The target is the BRCT domain of DNA ligase 4 from Yarrowia lipolytica: RPTSVFKATSFAVLSDMSSPRYMSKAAVENLIKKHGGTVFQTVEGPHTIPVADTRTIKVQALTKRVHGVDVIRPNWLLDCINEEKLVALEPRNL

The starting binder is an antibody Fv, numbered sequentially along each chain: VH: QVQLQQSGSEMARPGASVKLPCKASGDTSFTKWFHWVKQRHGHGPEWIGNILPLVEFINYAEKFKNKVTLTVDRSSRTVYMHLSRLTSEDSAVYYCTRGNNNGAMGYWGQGTSLTVSS VL: DILMTQTPLSLPVSLGDQASISCRSSQNLVGSDGTILLEWYLQRPGQSPKLLIYKASNRASGVPDRFSGSGSGTDFTLKISRVEAEDLGIYYCFQSLQYPATFGGGTKLEIK

The site has two main parts. The target loop from Ser18 to Met23 lies between the antibody chains, where target Arg21 forms a salt bridge with light-chain Glu39. Beside it, heavy-chain CDR2 covers a largely hydrophobic helical patch that includes target Ala27, Leu31, Leu78 and Ile81.

All structures and shifts in binding described here are computed, and none has been checked by measurement. Each trial modifies the parent, the best design so far.

## Trial 1: Heavy-chain CDR3

Heavy-chain N101P, G103L and A104R together are computed to be strongly unfavorable. In the parent, the heavy-chain Gly103 backbone hydrogen-bonds to target Arg21. The variant cannot be placed reliably; added bulk and positive charge near that arginine may be responsible.

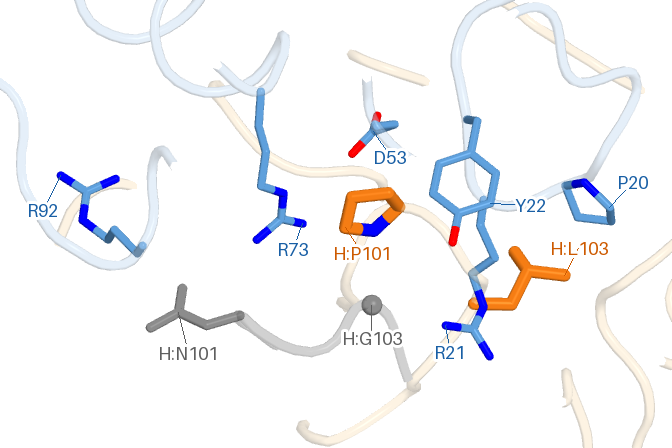
Heavy-chain N101P and G103L overlaid on the parent's pose near target Arg21, with old side chains gray, new ones orange and target residues blue. The close-ups each come from a single predicted structure, whose polar contacts are dashed; the text goes by what most predictions agree on, which may be fewer bonds.

## Trial 2: Heavy-chain CDR2 and two light-chain loops

Heavy-chain L52V and V55T with light-chain S32G and Y99L are computed to be highly unfavorable. No dependable complex emerges. Heavy-chain Leu52 and Val55 both rest against target Leu78 in the parent, so smaller or more polar replacements may cover it poorly.

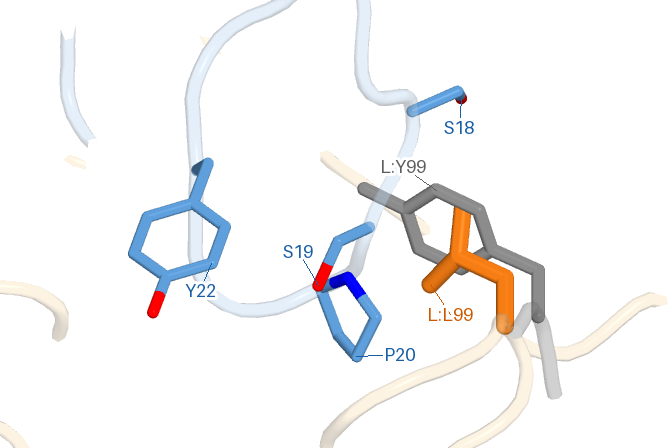
Light-chain Y99L beside target Ser18, Ser19 and Pro20.

## Trial 3: Heavy-chain CDR1 and CDR2

For heavy-chain T31N, L54W and V55W, the computed effect is very unfavorable. All three original residues contact target Leu78. The variant's pose is uncertain, perhaps because two adjacent tryptophans overfill this surface.

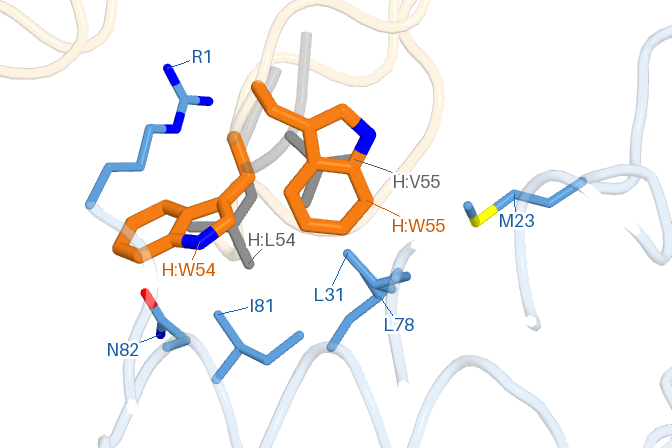
Heavy-chain L54W and V55W overlaid on the parent's pose near target Leu31, Leu78 and Ile81.

## Trial 4: Light-chain CDR3

Light-chain S96F, Q98L and Y99N are computed to be about neutral. Light-chain Phe96 gives up a hydrogen bond to target Arg21 but adds packing on target Pro20. Light-chain Asn99 keeps only the Pro20 contact, while heavy-chain Trp33 gains one with target Tyr22. These gains and losses may cancel.

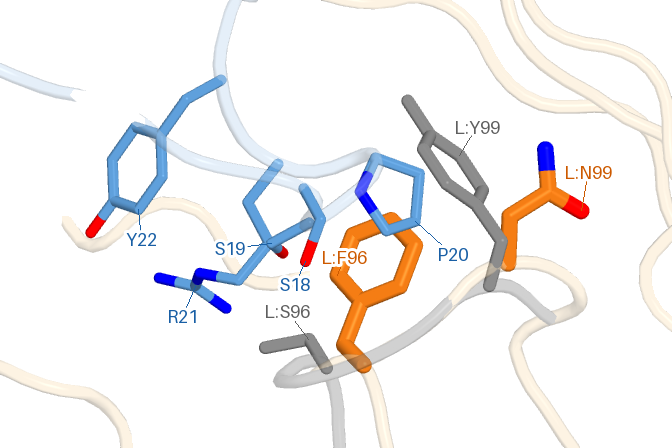
Light-chain S96F and Y99N along target Ser18 to Tyr22.

## Trial 5: Four loops

Combining heavy-chain T31V and N50M with light-chain L37P and L97K is computed to be sharply unfavorable. The binding mode becomes unclear. Methionine cannot reproduce the hydrogen bond from heavy-chain Asn50 to the target Pro20 backbone, one possible cause among several.

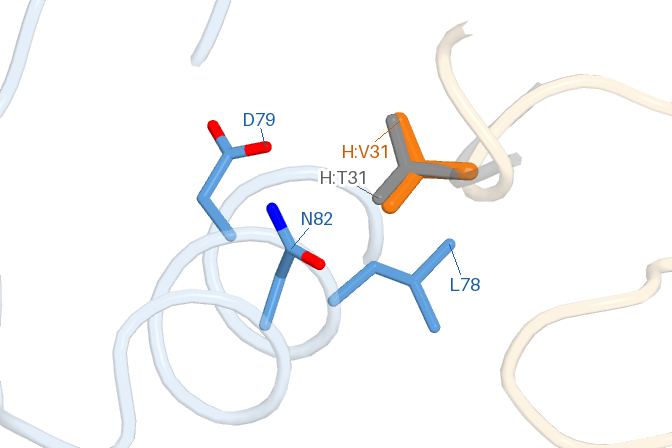
Heavy-chain T31V near target Leu78, Asp79 and Asn82.

## Trial 6: Heavy-chain 56, light-chain 32 and 96

Heavy-chain E56I with light-chain S32H and S96R is computed to be strongly unfavorable, with no trustworthy pose. Light-chain Ser96 hydrogen-bonds to target Arg21 in the parent. Since phenylalanine was tolerated here in trial 4, charge repulsion is a likelier problem than size alone.

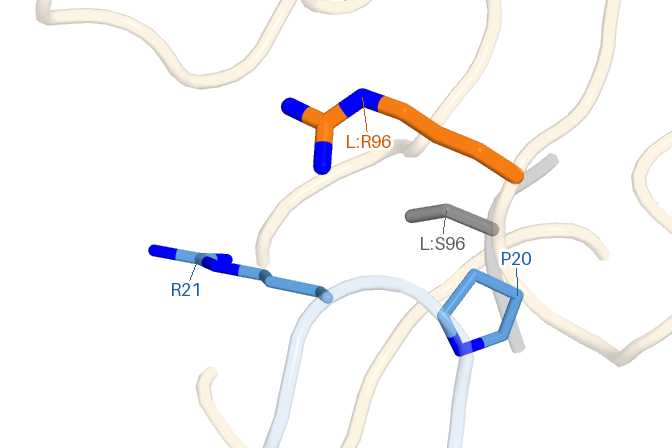
Light-chain S96R beside target Pro20 and Arg21.

## Trial 7: Heavy-chain 35 and 57

Heavy-chain H35G and F57W make little computed difference. Heavy-chain Trp57 lies against target Met23 and Ala27 as phenylalanine does, and heavy-chain His35 has only a glancing contact with target Pro20 to lose.

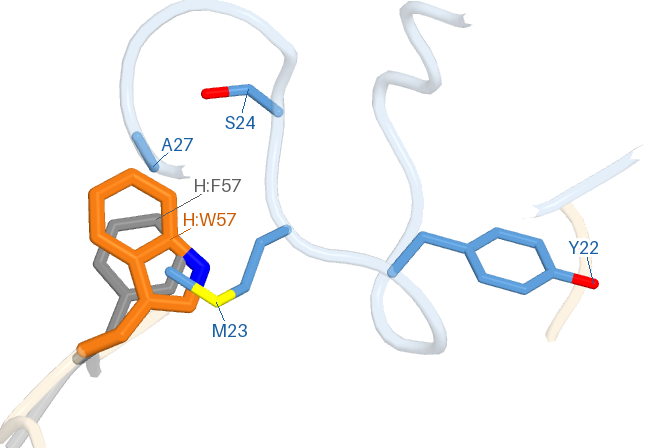
Heavy-chain F57W beside target Met23 and Ala27.

## Trial 8: Heavy-chain CDR2 and CDR3, light-chain CDR1

The computed result of heavy-chain L54D, F57I and N101S with light-chain L37G is highly unfavorable. Heavy-chain Leu54 normally covers target Leu78, Ile81 and Asn82. A carboxylate would be costly to bury there, which may explain why no convincing complex forms.

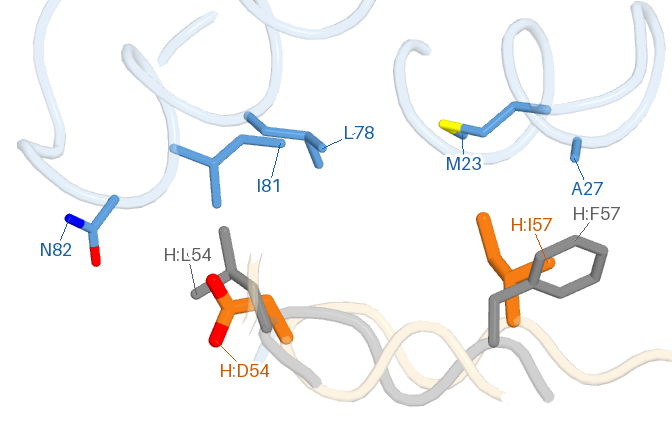
Heavy-chain F57I and L54D near target Met23, Leu78 and Ile81.

## Trial 9: Heavy-chain 57, 99 and 102

Heavy-chain F57K, G99L and N102Y are computed to be unfavorable, and the pose is unresolved. Lysine brings a charge where a ring met the nonpolar target Met23 and Ala27, though the two larger CDR3 residues could also disturb their loop.

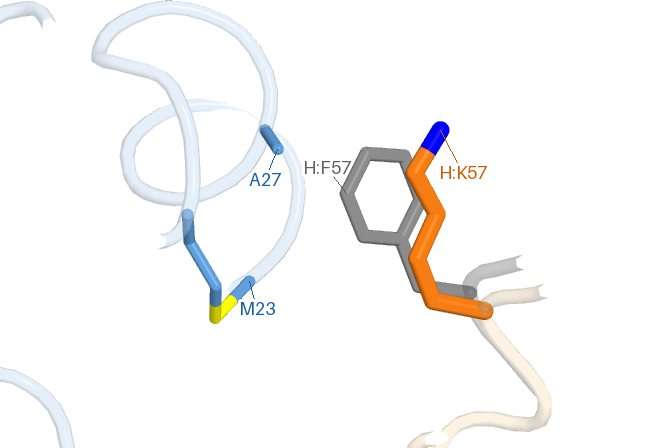
Heavy-chain F57K near target Met23 and Ala27.

## Trial 10: Heavy-chain 57 and light-chain 99

Heavy-chain F57I with light-chain Y99K is computed to be strongly favorable, and this variant becomes the parent. Heavy-chain Ile57 keeps target Met23 but loses Ala27. Light-chain Lys99 keeps target Pro20 but loses Ser18 and Ser19, including a hydrogen bond. Heavy-chain Trp33 gains packing on target Tyr22, while light-chain Ser96 stops packing on target Arg21.

These contacts, mostly losses, do not explain the improvement. The result does suggest that F57I was not the main problem in trial 8.

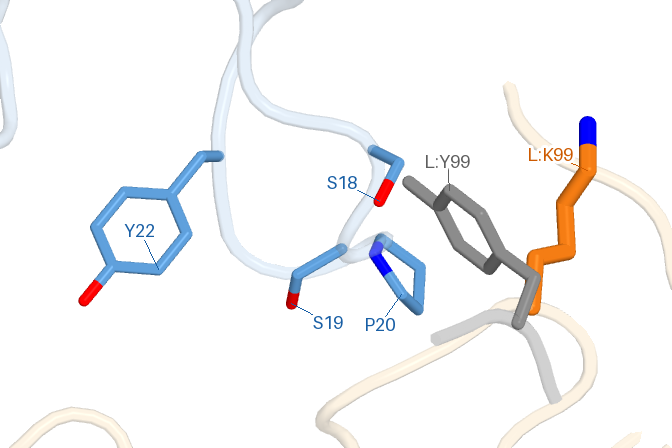
Light-chain Y99K beside target Ser18, Ser19 and Pro20.

## Trial 11: Heavy-chain 31 and 52, light-chain 97

Heavy-chain T31R and L52F with light-chain L97V are computed to be very unfavorable. Heavy-chain Arg31 trades packing on target Leu78 and Asn82 for a salt bridge with target Asp79, but also approaches the positive target Arg92. Heavy-chain Phe52 loses target Met23, and heavy-chain Leu54 loses target Ile81. The salt bridge apparently cannot pay for the repulsion and lost packing.

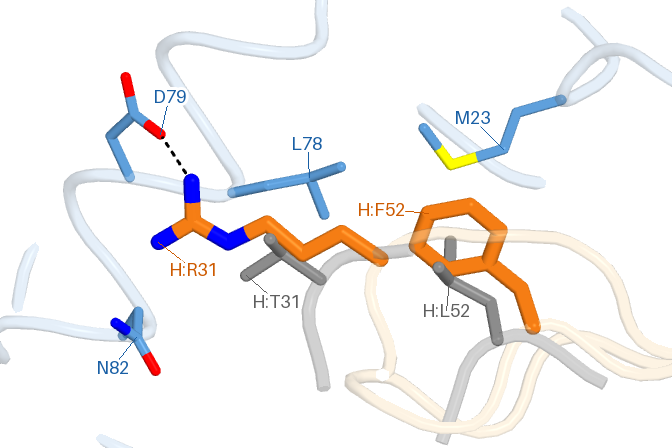
Heavy-chain T31R and L52F near target Met23, Leu78 and Asp79.

## Trial 12: CDR1 of both chains

Heavy-chain W33Y and light-chain T35I are computed to be essentially neutral. Tyrosine still lies against target Arg21 but lacks tryptophan's hydrogen bond to that backbone and its contact with target Tyr22, losses that seem tolerable. Light-chain position 35 stays off the target.

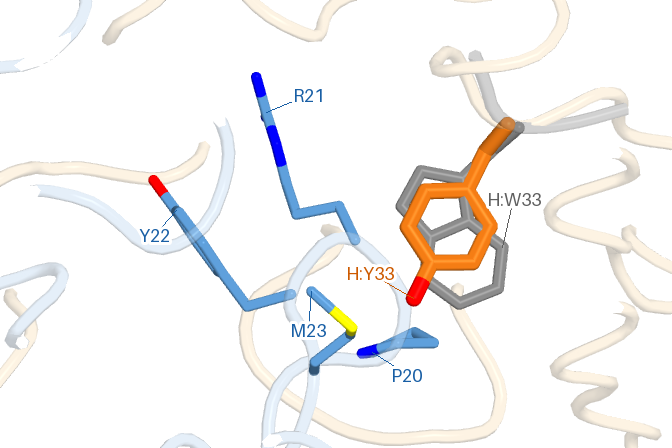
Heavy-chain W33Y beside target Arg21 and Tyr22.

## Trial 13: Heavy-chain 50 and 103, light-chain 33

A large unfavorable shift is computed for heavy-chain N50I and G103D with light-chain D33T. The variant has no reliable placement. It removes the heavy-chain Asn50 hydrogen bond to target Pro20 and alters the light-chain residue touching target Thr54. An aspartate near target Arg21 does not rescue the combination.

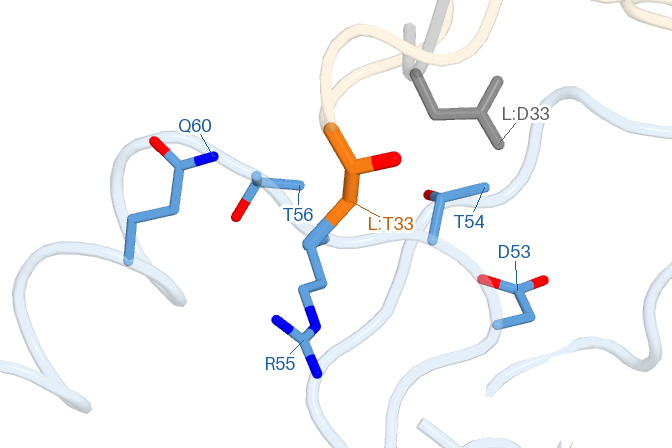
Light-chain D33T near target Thr54 and Arg55.

## Trial 14: Heavy-chain 101, light-chain 35 and 98

Heavy-chain N101E with light-chain T35I and Q98K is computed to be favorable, and all three carry forward. Heavy-chain Glu101 just reaches target Arg92, whereas asparagine had no stable contact. Light-chain Ile35 remains off the target, and light-chain Lys98 grazes target Pro20 as glutamine did. Attraction to Arg92 is a plausible contribution, but it is not isolated.

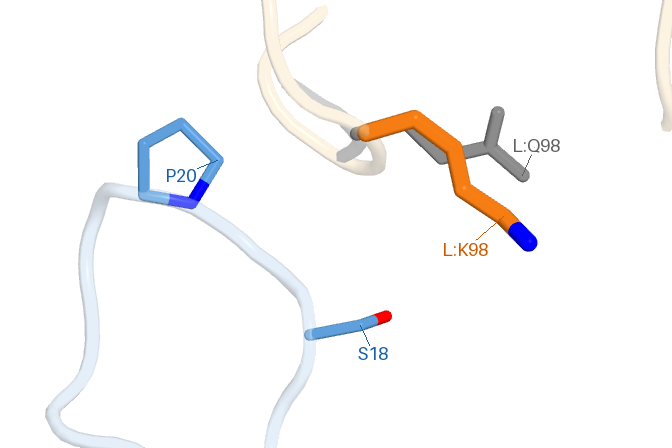
Light-chain Q98K near target Ser18 and Pro20.

## Trial 15: Heavy-chain 50 and light-chain 97

Heavy-chain N50L and light-chain L97S are computed to be unfavorable. Heavy-chain Leu50 packs against target Pro20 and Arg21 but cannot hydrogen-bond to the Pro20 backbone. Heavy-chain Asn59 and light-chain position 97 also lose touch with that proline. With trials 5 and 13, this suggests that nonpolar contact poorly replaces the asparagine's bond.

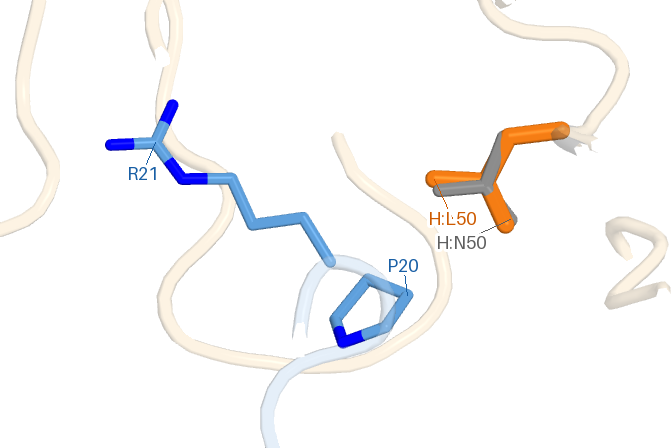
Heavy-chain N50L beside target Pro20 and Arg21.

## Trial 16: Heavy-chain 101 and 103

For heavy-chain E101Q and G103S, the computed effect is unfavorable. Heavy-chain Gln101 packs against target Arg92 but has no charge, and heavy-chain Ser103 lacks the parent's backbone hydrogen bond to target Arg21. Heavy-chain Asn59 and light-chain Lys99 also leave target Pro20. New contacts, from heavy-chain Ala104 to target Arg21 and light-chain Leu97 to target Ser19, apparently do not compensate.

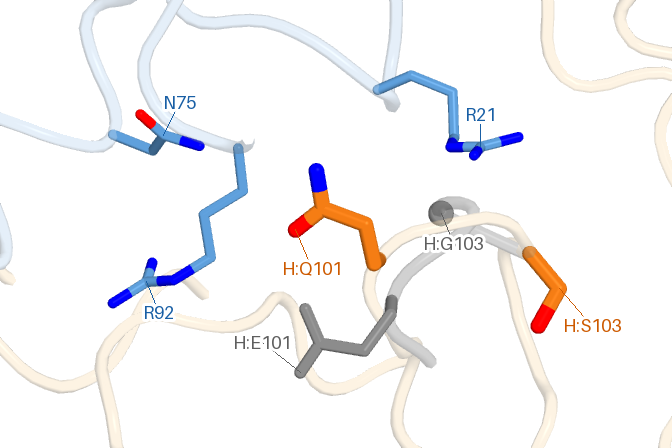
Heavy-chain E101Q and G103S near target Arg21 and Arg92.

## Trial 17: All three heavy-chain CDRs

Heavy-chain K32Y, L52I, G99A and G103P are computed to be favorable and are kept. Heavy-chain Tyr32 hydrogen-bonds to target Arg92, and heavy-chain Glu101 now forms a salt bridge with it, perhaps helped by removal of the lysine's positive charge.

Heavy-chain Pro103 retains the backbone hydrogen bond to target Arg21 and adds packing, possibly also stiffening the loop. Heavy-chain Ile52 preserves contact with target Met23 and Leu78, and heavy-chain Ala99 stays off the target. No single change can be credited.

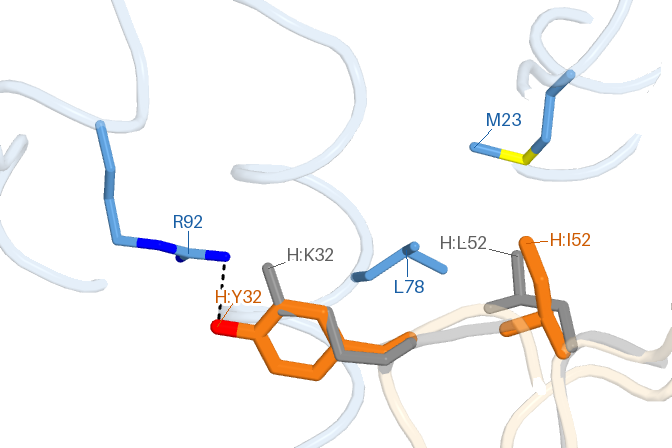
Heavy-chain L52I and K32Y near target Met23, Leu78 and Arg92.

## The resulting design

The best design combines the changes from trials 10, 14 and 17. Its interface is modelled with confidence, and it is predicted to bind far better than the start: VH: QVQLQQSGSEMARPGASVKLPCKASGDTSFTYWFHWVKQRHGHGPEWIGNIIPLVEIINYAEKFKNKVTLTVDRSSRTVYMHLSRLTSEDSAVYYCTRANENPAMGYWGQGTSLTVSS VL: DILMTQTPLSLPVSLGDQASISCRSSQNLVGSDGIILLEWYLQRPGQSPKLLIYKASNRASGVPDRFSGSGSGTDFTLKISRVEAEDLGIYYCFQSLKKPATFGGGTKLEIK

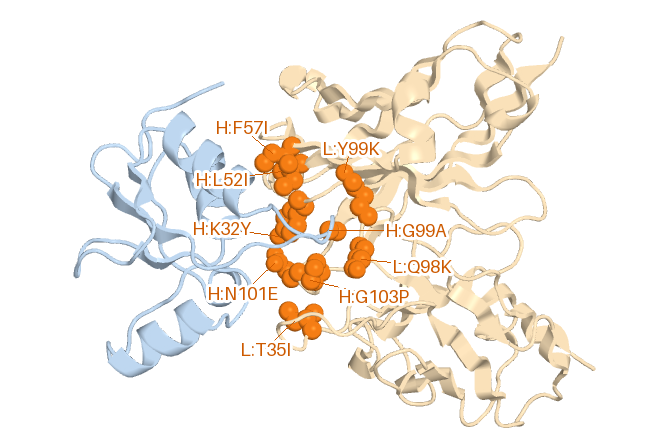
The final complex, with the target pale blue, the binder pale orange and side chains that differ from the start as orange spheres.

## What this target wants

Because every trial combines changes, preferences at individual positions remain inferences. On the patch around target Met23 and Leu78, the predictions favor medium-sized aliphatic residues: heavy-chain Ile52, Leu54, Val55 and Ile57, with Thr31 alongside. Charged residues there, or aromatics at heavy-chain 52, 54 and 55, appear only in unfavorable variants.

At the target loop, the predictions favor hydrogen bonding and close packing. Heavy-chain Asn50 bonds to the target Pro20 backbone, while heavy-chain Trp47 and light-chain Lys99 lie against that proline. Target Arg21 is held by light-chain Glu39 and Ser96, an aromatic at heavy-chain 33 and the backbone of heavy-chain Pro103. Target Arg92 is best met by an acid and a hydrogen-bonding partner, here heavy-chain Glu101 and Tyr32.

The predictions argue against nonpolar replacements for heavy-chain Asn50, and against arginine at heavy-chain 31 or 104 or light-chain 96, close to the target's own arginines.